# An antibody Fv against Paenarthrobacter ribosome modulation factor

The target was ribosome modulation factor from Paenarthrobacter: MSPTLSNAEILRCQQEGYNAYLEGKQPRACPYKLGTPEGEAMGDAWFRGYAASKTDRAKANKASEQTGSQ

The starting heavy (HC) and light (LC) chains, each numbered sequentially, were: VH: EVQLVESGGGLVQPGGSLRLSCAASGFDVSNFFMHWVRQAPGKGLEWLGEIILRYGMTDYADSVKGRFTISADTSKNTAYLQMNSLRAEDTAVYYCARTESSGEDQGFRYWGQGTLVTVSS VL: DIQMTQSPSSLSASVGDRVTITCRASQDIYSDLAWYQQKPGKAPKLLIYSASNLHSGVPSRFSGSGSGTDFTLTISSLQPEDFATYYCQQYLSSSITFGQGTKVEIK

Computed backbone of the complex, before any changes:
């Protein structure tokens, strides 16, 4: 049973993960401790943000290729 | 108590395939980054790749990308290294390892005993 | 990949000596560095993480220092059980890399 994070906590963790990808950090840089319910819940939010950031970059790269960029 | 035990090593011909297992106890293998590291005889340590199954993420060293695949099976609490298109230079002792529980602390605290893979005609 | 260069490749020392091993990264890795000890036929053993943090159960004669590109492992008074090979490891990048190792032998 996972603890319930507030919307603010979820957004903060997601933003942190989103920014981690932009900064070139690896997935293992997630600061939240696995093996505890709270750490896993925050980690889930963090990794969701990280994955979204990676997806956004992939879309931007594909769009750049399609417009004839080098 | 956290323990890791590798198995599946042995003699294989060049071009062959082999799957190594890393049986874990004392933790859920899906919730941690699991790593594979090898050491050729008389040589240093070479990181091969990592998996965290819970989040569906893997990564590989360039030297083995495309030939090696890391996976895990939560029902057996075991990580795997599938090695294809083996070469003589893949001869090594293969270790699995796990980080400490904190994301900021990424030292490899837990290691298995290693399993020897020999690639030779 | 970030190259990790250890110095020296080997050294001979006596029990009680102060031993210093250095590790240089090809680019800034901040403090994302670990040190390991390995004895023949055994898996590596974590000594230091985050450049200077002593791992639980490691004797206090071991210490780590440095940040950025230059790092040092120090053994303040070498003991018989410390004769081993030592590796540094960066874990900043996606492709984790180790130094080539430093073998510490009895003089």
């Amino acid at each position: 049973m996972s603890p319930t994070l507030s919307n603010a906590e979820i957004l903060r963790c997601q933003q942190e993960g989103y920014n981690a990808y932009l900064e070139g950090k690896q997935p293992r840089a997630c600061p939240y401790k696995l093996g505890t319910p709270e750490g896993e819940a925050m980690g889930d939010a963090w990794f969701r943000g990280y994955a979204a950031s990676k997806t956004d970059r992939a879309k931007a790269n594909k769009a750049s290729e399609q417009t004839g960029s080098q | 108590e956290v323990q890791l035990v590798e198995s599946g090593g042995g003699l294989v011909q060049p071009g062959g395939s082999l799957r190594l297992s890393c049986a874990a106890s004392g933790f859920d293998v899906s919730n941690f980054f699991m790593h594979w590291v090898r050491q050729a005889p008389g040589k240093g340590l070479e990181w091969l790749g990592e998996i965290i199954l819970r989040y569906g993420m893997t990564d590989y060293a360039d030297s083995v990308k495309g030939r090696f695949t890391i996976s895990a099976d939560t029902s057996k609490n075991t990580a795997y290294l599938q090695m294809n298109s083996l070469r003589a230079e893949d001869t090594a002792v293969y270790y699995c390892a796990r980080t400490e529980s904190s994301g900021e602390d990424q030292g490899f605290r837990y290691w298995g005993q290693g399993t020897l893979v020999t690639v030779s005609s | 990949d970030i190259q990790m260069t250890q110095s020296p490749s080997s050294l001979s020392a006596s029990v009680g000596d102060r031993v210093t091993i250095t590790c240089r990264a090809s680019q800034d890795i901040y403090s994302d560095l670990a040190w390991y000890q390995q004895k023949p036929g055994k898996a590596p053993k974590l000594l230091i993480y985050s450049a200077s943090n002593l791992h639980s159960g490691v004797p206090s004669r071991f210490s780590g220092s440095g940040s950025g590109t230059d790092f040092t492992l120090t053994i303040s008074s070498l003991q018989p059980e410390d004769f081993a090979t030592y590796y540094c490891q960066q874990y900043l990048s996606s492709s984790i890399t180790f130094g080539q190792g430093t073998k510490v032998e009895i003089k």

All structures and binding outcomes were computational predictions, and none was measured.

## HC loops around target F47 and R28

Round 1 combined HC Y55→M and HC G103→E. The tyrosine had rested against target G43, D44 and F47 and hydrogen-bonded to D44, while the glycine had grazed target R28 through P31. The change seemed to do nothing for predicted binding, so the starting design remained the reference, the best design so far. The methionine kept only target F47, whereas the glutamate met target A29 and formed backbone hydrogen bonds with R28 and C30. A loss in one loop may have offset a gain in the other.

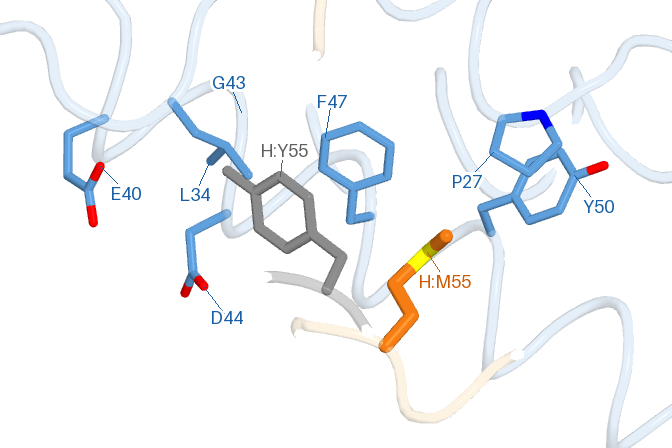
HC Y55→M near target G43, D44 and F47, with the old side chain gray, the new one orange and target residues blue. Throughout, dashed lines are the polar contacts of just the one model drawn; some don't hold up in repeat predictions, and the text doesn't count them.

Round 2 tested HC Q106→E, replacing a glutamine that lay against target R28 and hydrogen-bonded to it. The variant's predicted affinity decreased, and it was set aside. No reliable pose emerged to explain why. Since HC E50 already paired with this arginine, a second acid nearby may have cost more in repulsion and desolvation than it returned.

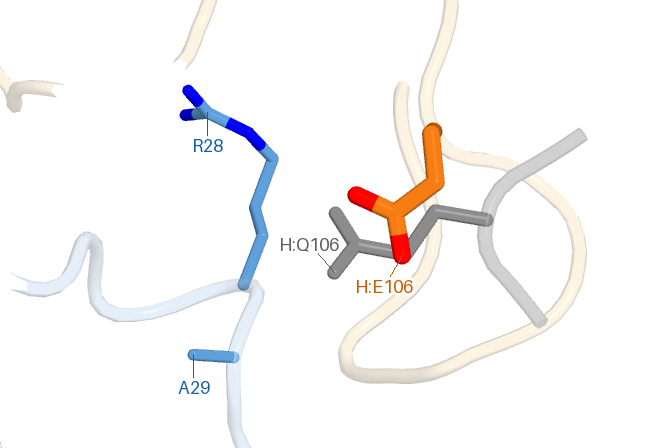
HC Q106→E beside target R28 and A29.

Round 3 made HC M57→I, where methionine had touched target P27 and F47. Computed affinity improved over the reference, and the substitution was kept. Isoleucine retained target P27 and exchanged F47 for Y50 and A51. Nearby, HC Y55 reached target R48 and HC T58 gained a backbone hydrogen bond to target K54, although HC S101 left target K33. The shorter, branched side chain probably seated the loop better on this hydrophobic patch.

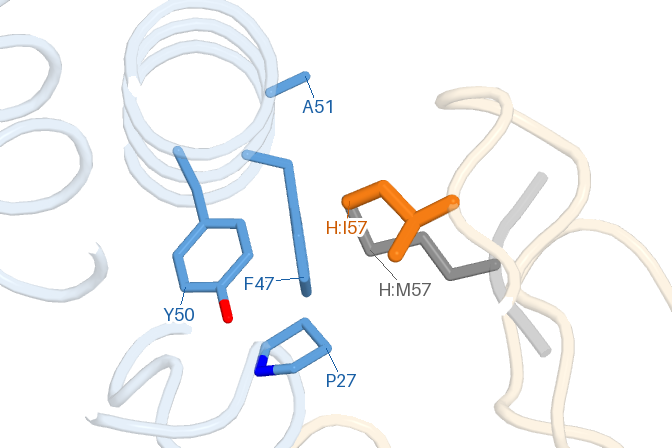
HC M57→I among target P27, F47, Y50 and A51.

## Backbone contacts of both chains

Round 4 introduced LC Y91→M at a residue whose backbone hydrogen-bonded to target R28. This left the binder's modelled hold tighter, and the variant became the reference. The backbone bond persisted, HC N31 and HC R54 settled against target L34, and HC S101 bonded to the backbone of target Y32. Methionine added no target contact itself, so it may have acted indirectly, through packing between the chains.

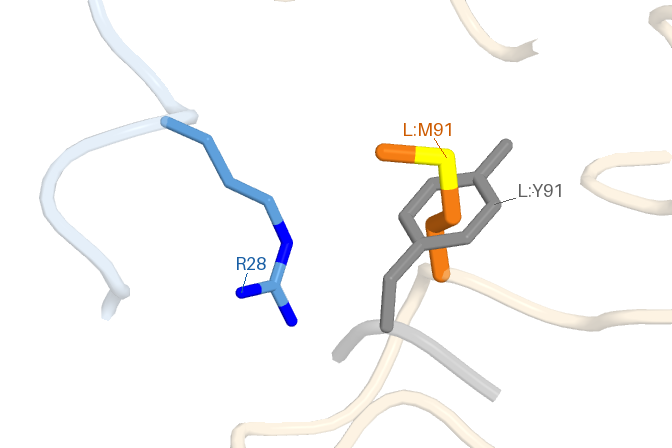
LC Y91→M beside target R28.

Round 5 paired HC T58→I with HC G103→A. In the reference, the threonine only brushed target K54, and the glycine shared backbone hydrogen bonds with target R28 and C30. The change seemed to help predicted binding, and both substitutions were carried forward. HC I58 made a backbone hydrogen bond to target K54, which also gained a salt bridge from HC D59. HC A103 lay against target A29 and kept the C30 bond, while HC Q106 bonded to the backbone of target R28. Some contacts lapsed, including that of HC S101 with target Y32. Either substitution could have steadied its loop, but neither was tested alone.

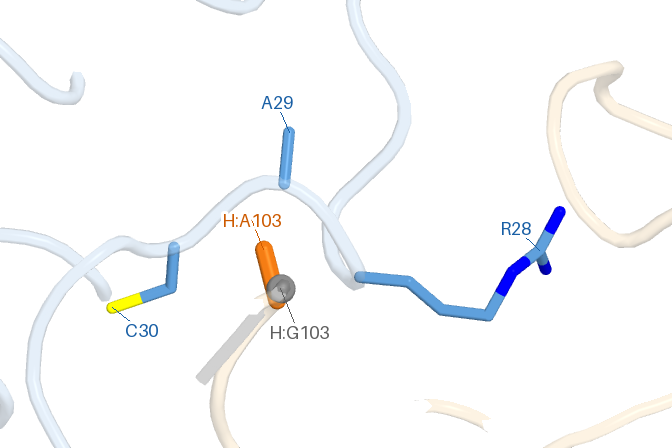
HC G103→A alongside target R28, A29 and C30.

## CDR-H3 beside target K33 and L34

Round 6 combined HC S102→A and HC D105→E. The serine had rested on target K33, and the aspartate had no stable partner on the target. Predicted affinity decreased sharply, and the pair was rejected. Neither new residue held a target contact, and packing was lost between HC E50 and target R28, HC I52 and target F47, and HC Y55 and target R48. Such scattered losses suggested a shift of the whole binder.

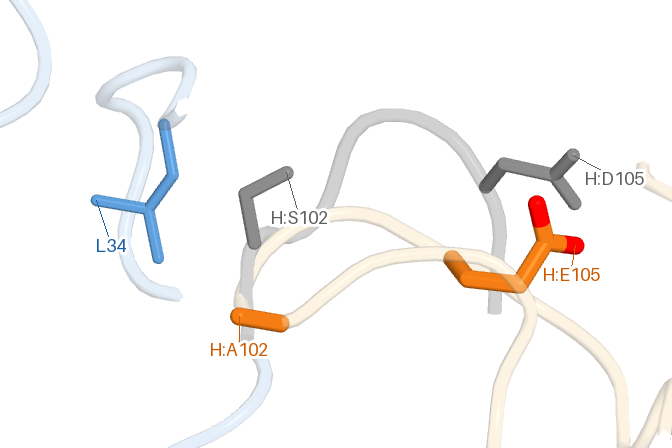
HC S102→A and HC D105→E near target L34, with the old binder superposed on the new pose.

Round 7 made HC S102→A alone, again altering the residue against target K33. The prediction was a steep decline from the reference, with no dependable pose. Removing one hydroxyl was therefore enough to do the damage. It may have supported the loop's shape or suited the polar surroundings, though the contacts established neither explanation.

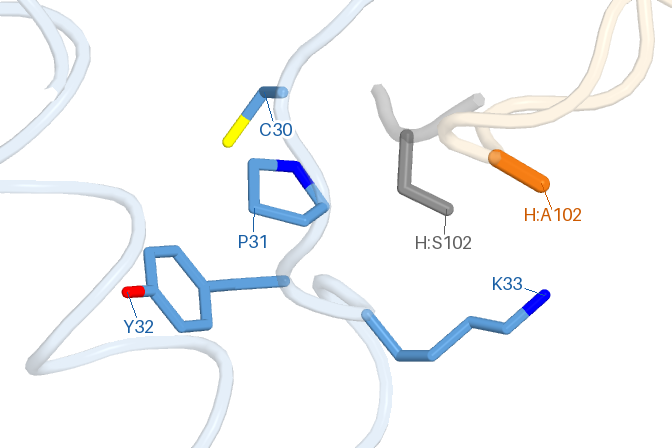
HC S102→A with target C30, P31, Y32 and K33.

Round 8 joined HC N31→L, at a residue that skimmed target L34, to HC S102→A beside target K33. The pair left the modelled hold far looser and was discarded. The leucine found no lasting contact. The alanine now touched target L34, but HC Y55 lost that residue, HC I57 lost target A51 and HC S101 lost target F47. Added hydrophobicity at HC 31 apparently could not make up for the serine.

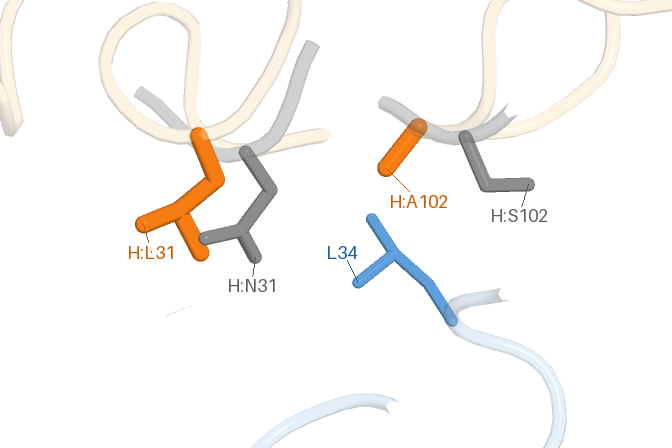
HC S102→A and HC N31→L near target L34, with the old binder superposed on the new pose.

## The rim of the interface and adjoining CDR-H3

Round 9 tested LC S95→T at a position without steady target contact. The change seemed to make no difference to predicted binding and was not retained. Threonine also stayed clear of the target, which probably explained the tolerance, although HC Q106 lost its bond to the backbone of target R28.

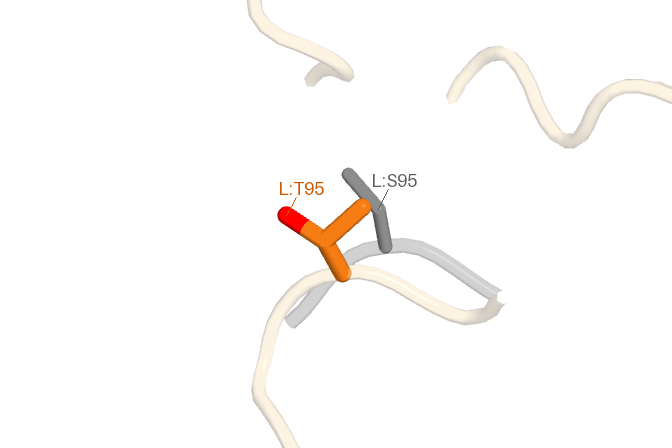
LC S95→T, with no target residue near enough to draw.

Round 10 made HC D28→T, replacing an aspartate that did not engage the target. Predicted affinity was maintained, and the reference stood. Threonine was equally disengaged, suggesting that this charge mattered little. HC R54 approached the like-charged target R48 without evident cost.

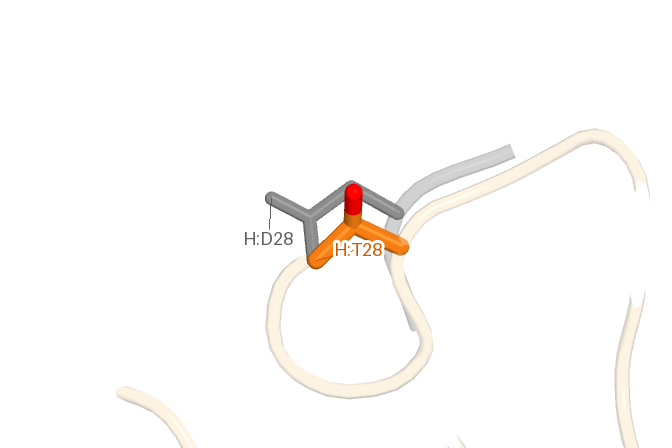
HC D28→T, with no target residue within drawing range.

Round 11 isolated HC D105→E, at another aspartate lacking a stable target partner. Computed affinity showed no real departure from the reference, which was retained. The longer glutamate reached target K33 and formed a salt bridge, while HC Q106 lost its bond to the backbone of target R28. The bridge may have added little because HC E104 already paired with that lysine.

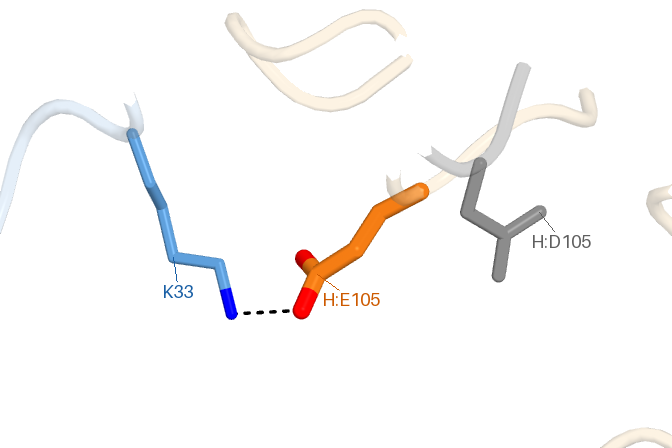
HC D105→E beside target K33.

Round 12 combined HC D28→T, away from the target, with HC S102→A, at the contact with target K33. Together they left the predicted hold much looser and were dropped. Neither new residue engaged the target. HC I57 gained target F47 as HC I52 lost it, HC R54 lost its bridge to target E40, and HC Y55 left target L34. The single substitutions pointed to the missing serine as the cause.

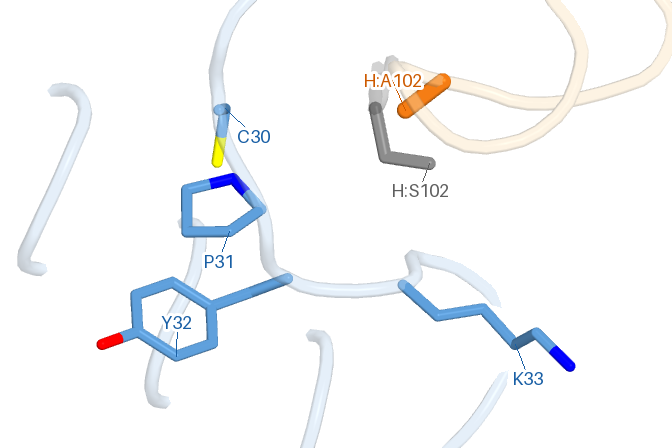
HC S102→A near target C30 through K33.

Round 13 tested HC N31→L alone, where asparagine had grazed target L34. The change seemed neutral in the prediction and was not adopted. Leucine touched target L34 just as lightly, probably burying too little surface to matter, and HC Q106 lost its bond to the backbone of target R28.

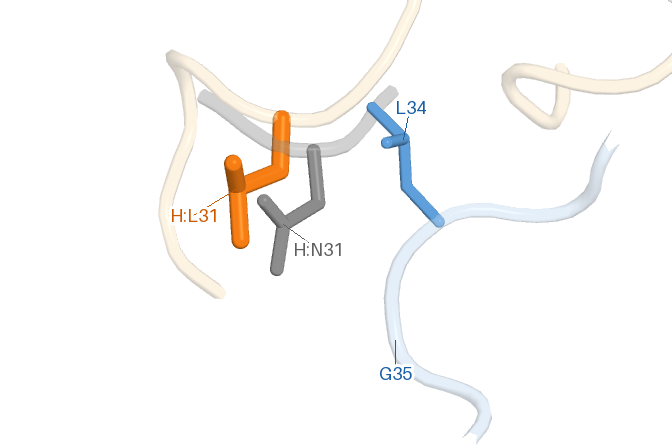
HC N31→L beside target L34 and G35.

Round 14 paired HC F32→Y with HC S102→A. The phenylalanine had no persistent target contact, while the serine lay on target K33. Predicted affinity decreased greatly, and the variant, which had no trustworthy pose, was rejected. Loss of the serine could account for this, leaving the tyrosine's own effect unknown.

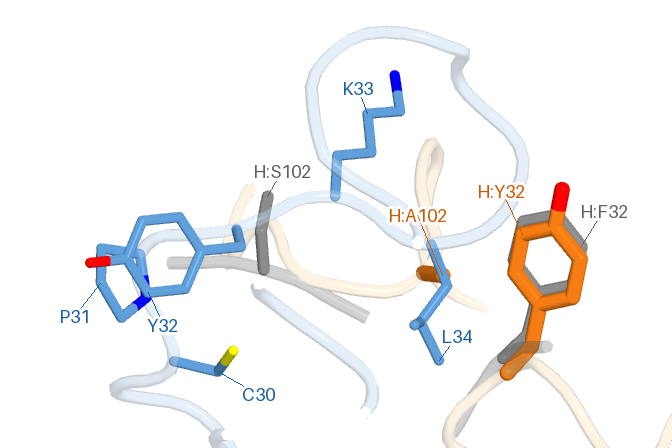
HC S102→A and HC F32→Y near target C30 through L34, with the variant superposed on the earlier pose.

## CDR-H2 along the target helix

Round 15 combined HC Y55→N and LC S93→A. The tyrosine had contacted target L34, D44, F47 and R48 and hydrogen-bonded to D44, while the serine's backbone bonded to target R28. Computed affinity declined from the reference, and neither substitution was kept. Alanine preserved the backbone bond, but asparagine touched only target F47 and A51. New bonds from HC S101 and HC S102 to the target backbone did not compensate. Since methionine at HC 55 had been tolerated in round 1, lost bulk was a plausible cause, though both rounds included a second substitution.

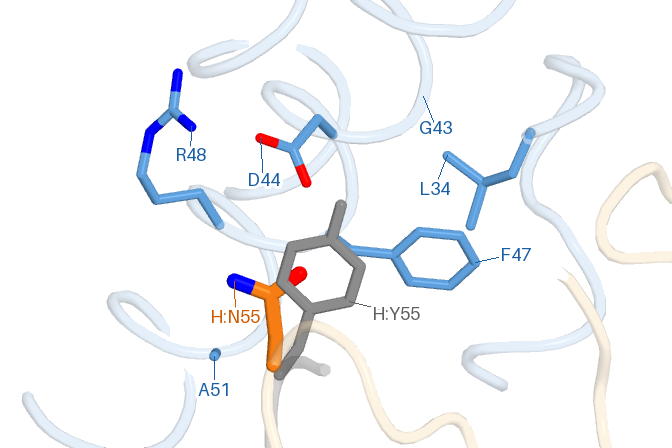
HC Y55→N among target L34, D44, F47, R48 and A51.

Round 16 made HC I52→L and HC I57→M. The first isoleucine had touched target F47, and the second target P27, Y50 and A51. The pair left the modelled hold looser and was rejected. Both new residues kept those partners, but HC Y55 lost target R48, and HC I58 and HC D59 lost their bonds to target K54. Altered side-chain shape may have displaced the loop, consistent with round 3, although the two effects were not separated.

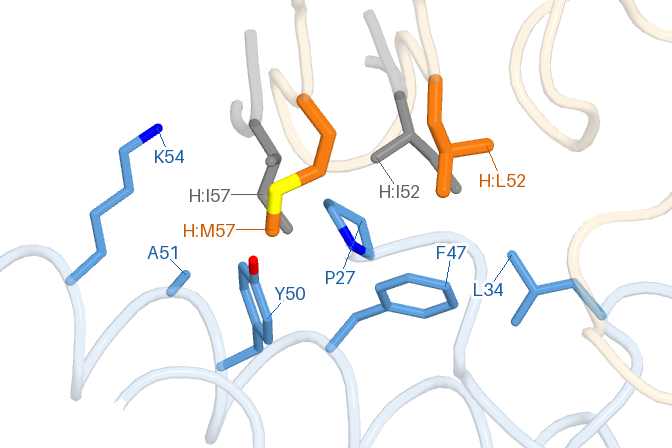
HC I57→M and HC I52→L near target P27, F47, Y50, A51 and K54.

## The whole interface

The best design came from round 5 and carried HC M57→I, HC T58→I, HC G103→A and LC Y91→M. It was predicted to bind far better than the start, with moderate confidence in its modelled interface.

Its sequence was: VH: EVQLVESGGGLVQPGGSLRLSCAASGFDVSNFFMHWVRQAPGKGLEWLGEIILRYGIIDYADSVKGRFTISADTSKNTAYLQMNSLRAEDTAVYYCARTESSAEDQGFRYWGQGTLVTVSS VL: DIQMTQSPSSLSASVGDRVTITCRASQDIYSDLAWYQQKPGKAPKLLIYSASNLHSGVPSRFSGSGSGTDFTLTISSLQPEDFATYYCQQMLSSSITFGQGTKVEIK

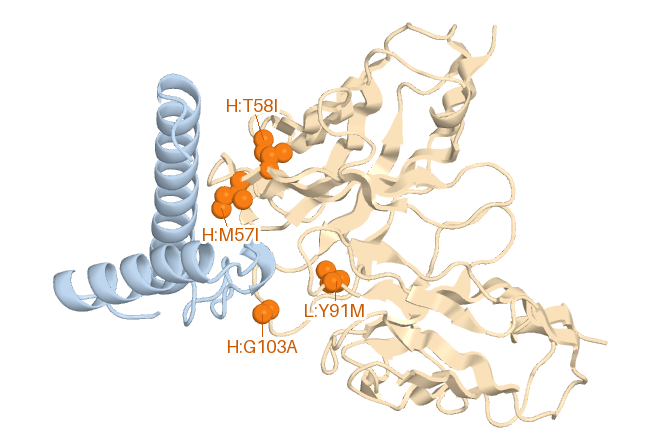
The final complex, with the target pale blue, the binder pale orange and side chains differing from the start as orange spheres.

The predictions favored hydrophobic cover over target P27, F47, Y50 and A51, supplied by aromatic HC F33 and Y55 and branched HC I52 and I57. Complementary charges surrounded this patch: HC E50 met target R28, HC R54 met target E40 and D44, HC D59 met target K54, and HC E104 met target K33. Target R28 was further held by neutral HC Q106, by LC I96 and by the backbones of LC M91 and S93. Methionine was preferred to tyrosine at LC 91, and HC I58 and A103 were favored as a pair.

Above all, the predictions favored keeping serine at HC 102, since every variant with alanine there fared far worse. They also argued against glutamate at HC 106, methionine at HC 57 and, less certainly, a small polar residue at HC 55. Substitutions at the rim, even one that added a salt bridge, offered no predicted gain.